Engineer: This site mixes hydrophobic patches with charged side chains and exposed loop backbone, so a binder must cover the greasy parts without stranding polar groups. The target is a Lacticaseibacillus protein with a type IV toxin-antitoxin AbiEi family antitoxin domain.

Its sequence is: MKRVREGRAMQPIDSIFNRGLFTTQMAYEAGLSKRDLKAALTDGLITKMTRGVYARAGMPYDIYAMIALIYPNGIFAKMSALALYDMTDELPKHIDMAFPNGYSNKNLVSHQIKPFRQQPDRLMLGLTEVTTTSGATVTVYSPTRTLLDIWDDPQIDTAVRLEALKEYMSRFRSSQSDRELMHFKNKLYANSTIDYALEVLV

The starting 85-residue minibinder is: MDRFEKLKEELLELLKEAEENGNENFLLFKIKYRAFVQLVARLEDDDDDDDDIDIEEDKKNQLMFLKIVNPEAAEDFQEFLEELE

Analyst: All structures here are computed models, and all binding outcomes are predictions drawn from them, not measurements.

Engineer: In the first step, what would you expect I53→P and E57→K, in binder helix 3, to do to binding?

Analyst: Probably strengthen it greatly. The pose shifts, and P53 rests on target S104 and N107, whereas I53 touches T50. K57 trades glutamate's hydrogen bonds with target S104 and N107 for one to the N101 backbone, which may suit lysine's reach. Both mutations carry forward.

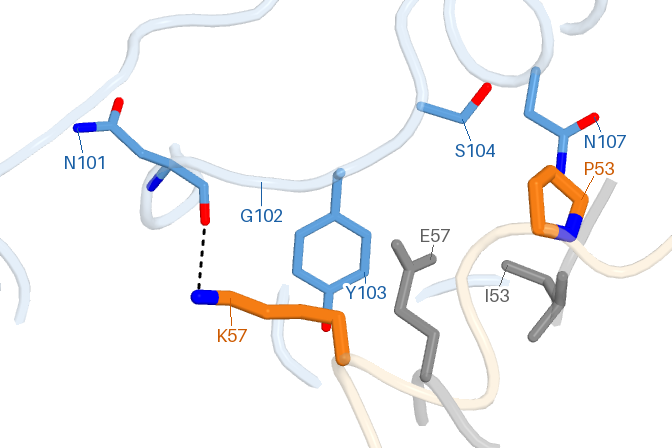
I53→P and E57→K near target N101, S104 and N107, with old side chains gray, new ones orange and target residues blue. These views use one predicted model apiece and draw its polar contacts as dashes; the discussion ignores those that don't recur across predictions.

Engineer: Do F65→L and I68→Y, further along helix 3, push affinity up or down?

Analyst: Sharply down, in the prediction. Neither original residue has a steady contact in this pose. L65 reaches target N73 and M124, while Y68 only grazes D121. Binder Q38 loses a hydrogen bond to the target backbone. The pair is dropped.

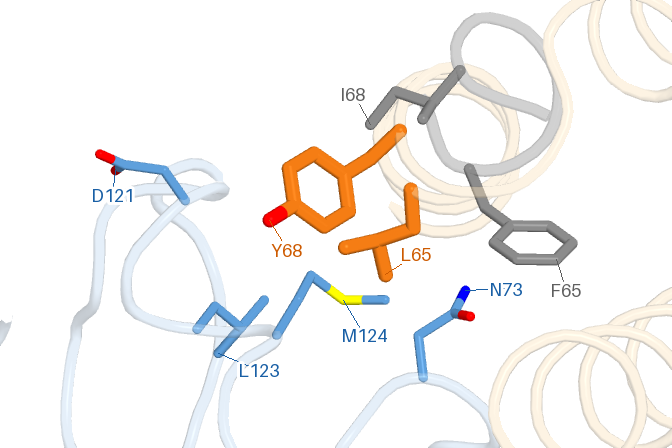
F65→L and I68→Y near target N73, D121 and M124.

Engineer: Would L28→K and R42→M in helix 2, with N61→M in helix 3, destabilise the complex?

Analyst: No, it is likely stabilised. K28 still lies against target M124. M42 keeps the backbone hydrogen bond to target R51 while removing a positive charge beside it. M61 covers target P100 and Y103, where asparagine has no lasting contact. That hydrophobic packing may help, though credit is shared. All three stay.

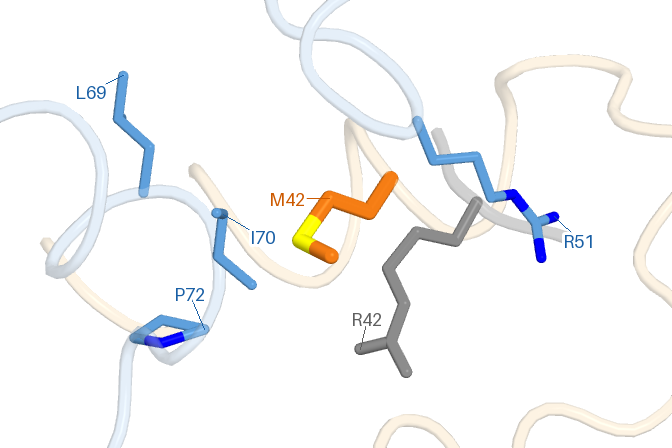
R42→M near target R51, I70 and P72.

Engineer: Do D54→V and Q62→L, both in helix 3, improve recognition of the target?

Analyst: No, predicted recognition is far worse, with no reliable pose. Q62 only brushes target N73, but D54 hydrogen-bonds to target Y71, N107 and the S104 backbone. Valine's side chain cannot do that, a plausible cause. Neither is kept.

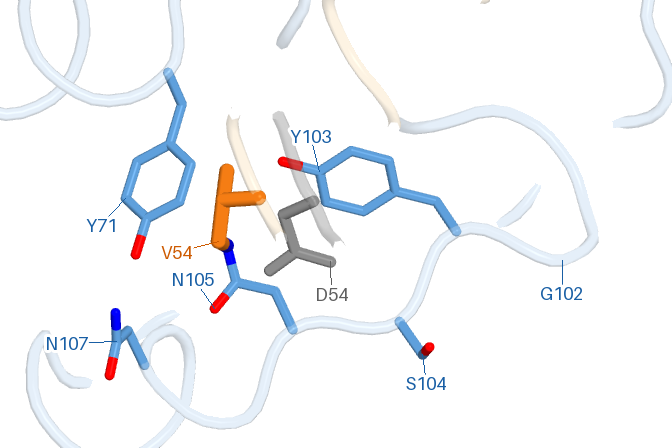
D54→V near target Y71, S104 and N107.

Engineer: With Q62→A and F65→L in that helix, would the complex be more or less stable?

Analyst: More stable, as modelled. Position 62 still just skims target N73, while L65 settles against it, a contact phenylalanine does not hold. Both join the best design so far. Leucine is evidently acceptable here, which casts suspicion on the earlier I68→Y.

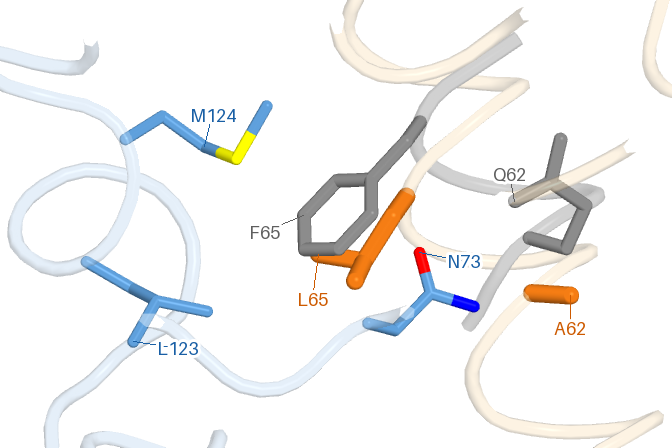
Q62→A and F65→L near target N73, L123 and M124.

Engineer: Is the variant with A41→D in helix 2 and F80→I in helix 4 a worse binder than the best design so far?

Analyst: Yes, it is predicted to be much worse, and is discarded. Position 80 has no steady target contact either way. Unlike alanine, D41 grazes target Q25, and binder Q38 loses its packing on target L69. A charge at this edge may be costly.

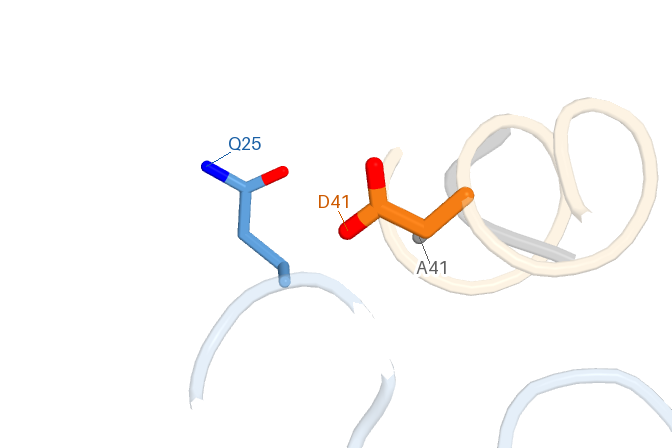
A41→D beside target Q25.

Engineer: What should E19→K, in helix 1, and I68→Y do to binding?

Analyst: Probably weaken it greatly, so neither stays. Position 19 engages the target in neither form. I68 now sits on target P120 and M124; tyrosine keeps both and adds D121. Its larger, polar-tipped ring may fit this hydrophobic patch poorly.

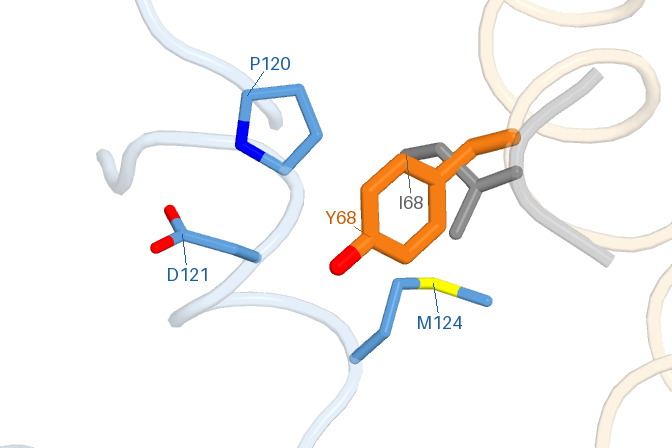
I68→Y near target P120, D121 and M124.

Engineer: Does pairing E19→K with A41→D move affinity up or down?

Analyst: Far down, by the prediction. K19 again finds no partner, D41 presses on target Q25, and binder K57 loses contact with target Y103. Both are rejected, and neither can be blamed separately.

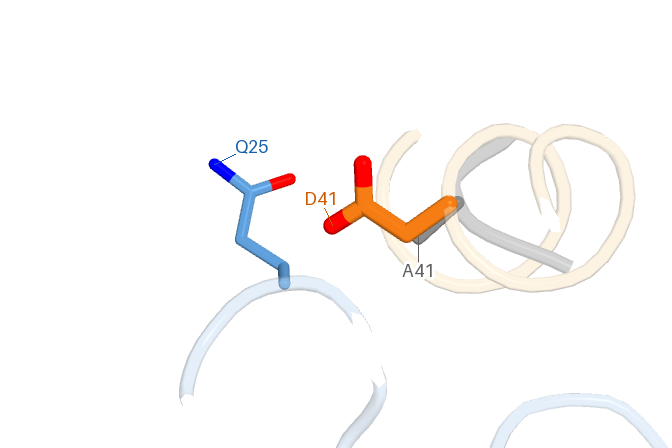
A41→D beside target Q25.

Engineer: Would F26→G, Y33→I and A41→D, all in helix 2, destabilise the complex?

Analyst: Yes, probably severely, and they are set aside. Positions 26 and 33 have no steady target contact before or after, though glycine could loosen the helix. D41 again meets target Q25, and binder K32 loses its hydrogen bond to target N73. Aspartate at 41 is the recurring suspect.

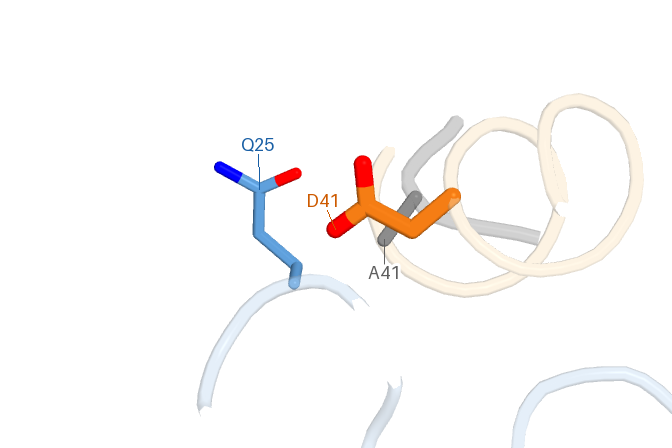
A41→D beside target Q25.

Engineer: Does Q38→N in helix 2, with I68→Y, improve recognition?

Analyst: No, modelled recognition worsens markedly. Q38 hydrogen-bonds to the target's L69 backbone and lies against L69 and P72. Asparagine, one carbon shorter, retains only P72, while Y68 loses target M124. Neither carries forward.

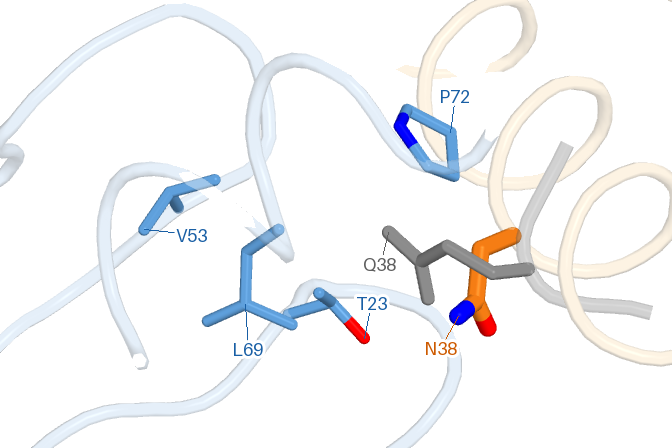
Q38→N near target L69 and P72.

Engineer: With Q38→I and I68→Y instead, is the complex more or less stable?

Analyst: Much less stable in the prediction, without a credible pose. Isoleucine lacks the amide that bonds to the target's L69 backbone, although the accompanying tyrosine clouds the cause. Both are dropped.

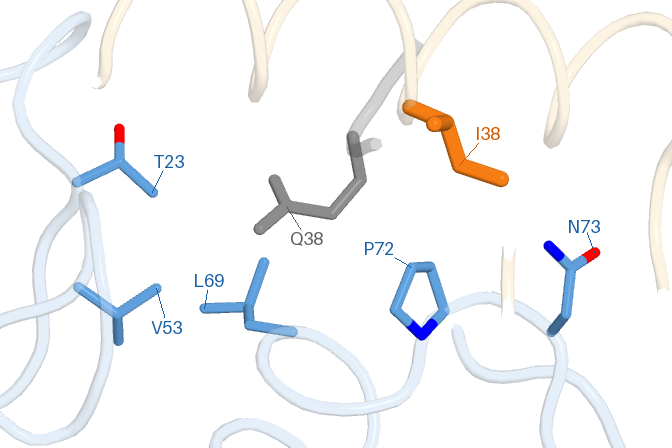
Q38→I near target L69, P72 and N73.

Engineer: Is the variant with K32→E in helix 2 and D47→G in the following loop worse at binding?

Analyst: Yes, far worse as computed, with no dependable pose. K32 hydrogen-bonds to target N73 and leans on M124, while D47 forms a salt bridge with target K34. Reversing one charge and deleting the other probably disrupts these links, so the originals remain.

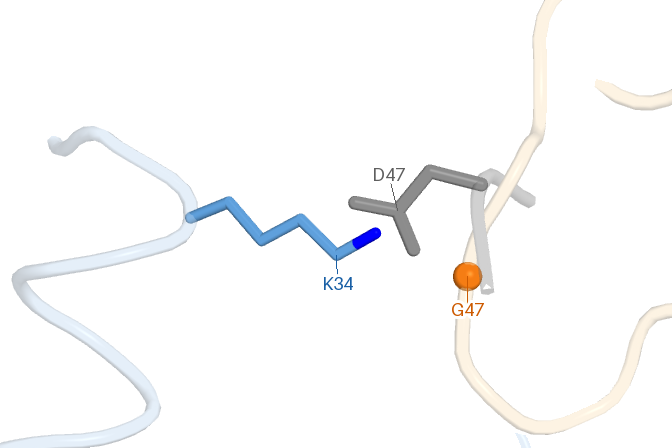
D47→G near target K34.

Engineer: What would I31→G in helix 2 and M61→D in helix 3 do to binding?

Analyst: Probably weaken it drastically; no convincing pose emerges. I31 covers target L127, T128, E129 and T139, and M61 nestles among target N73, F99, P100 and Y103. Glycine would empty one patch, and aspartate would put a charge in the other. Neither survives.

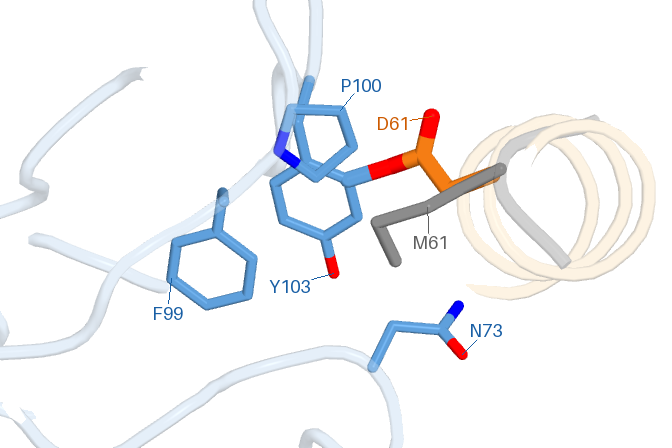
M61→D near target N73, F99, P100 and Y103.

Engineer: Do I31→V and, in helix 3, I55→W raise or lower affinity?

Analyst: They lower predicted affinity steeply, leaving the pose uncertain. Valine offers less surface to the target strands around L127, while tryptophan may be too bulky where I55 meets target R51. Both isoleucines stay.

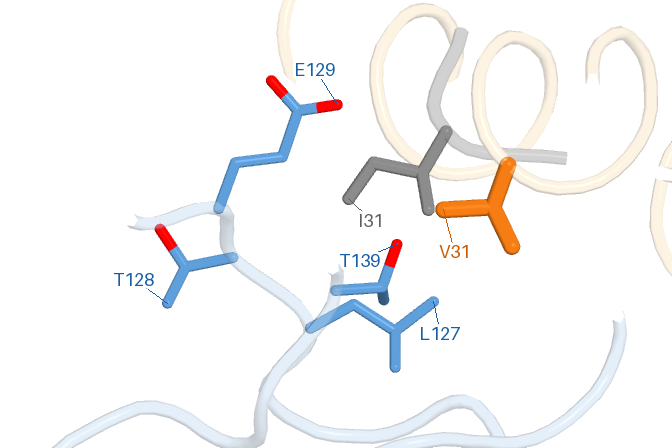
I31→V near target L127, T128, E129 and T139.

Engineer: Would A35→W and M42→Q, in helix 2, destabilise the complex?

Analyst: Yes, probably badly, and no trustworthy pose results. A35 sits against target P72 and N73, likely leaving little room for tryptophan. M42 now rests on target R51 and P72, where glutamine would be more polar. The pair is rejected.

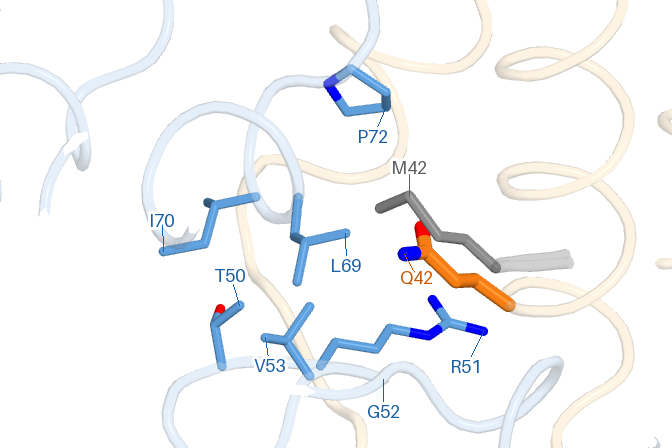
M42→Q near target R51 and P72.

Engineer: Do K32→M and V40→I in helix 2, with I68→Y, improve recognition?

Analyst: No, predicted recognition falls a long way, so none is kept. M32 still touches target M124 but loses the hydrogen bond to N73. Position 40 has no steady contact either way, and Y68 exchanges target P120 for D121. Every variant with this tyrosine fares badly, though it never appears alone.

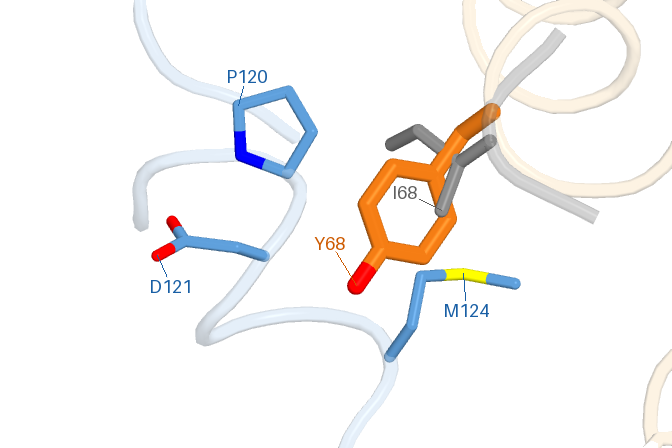
I68→Y near target P120, D121 and M124.

Engineer: Which design is best overall?

Analyst: The one carrying L28→K, R42→M, I53→P, E57→K, N61→M, Q62→A and F65→L. It is predicted to bind far better than the start, with a confidently modelled interface.

Its sequence is: MDRFEKLKEELLELLKEAEENGNENFLKFKIKYRAFVQLVAMLEDDDDDDDDPDIEKDKKMALMLLKIVNPEAAEDFQEFLEELE

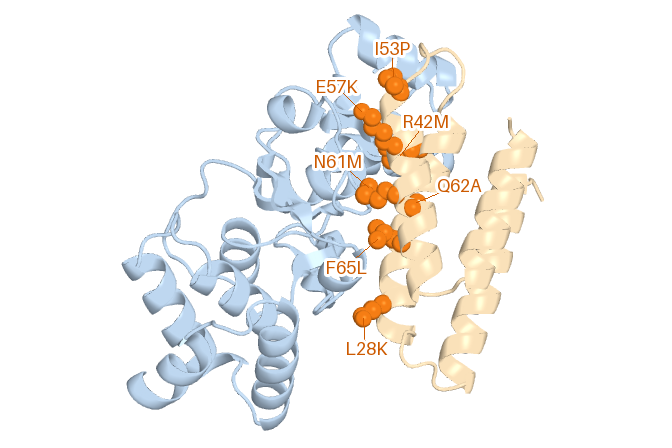
The final complex, with the target pale blue, the binder pale orange and side chains that differ from the start as orange spheres.

Engineer: What does this target want from a binder?

Analyst: The predictions favor moderately sized hydrophobic side chains on helices 2 and 3: I31 on the target strands around L127, M42 and I55 against target R51, M61 by target F99 and P100, L65 on target N73, and I68 on target P120 and M124. Binder A35 seems best left small.

Around these, they favor polar groups with suitable reach: K32 to target N73, Q38 to the target's L69 backbone, D47 to target K34, and D54 and K57 to the target loop around S104. They argue against aspartate at binder positions 41 and 61, large rings at 35, 55 and 68, and trimming 31 or 38. Since every mutation comes with others, these individual preferences remain inferences.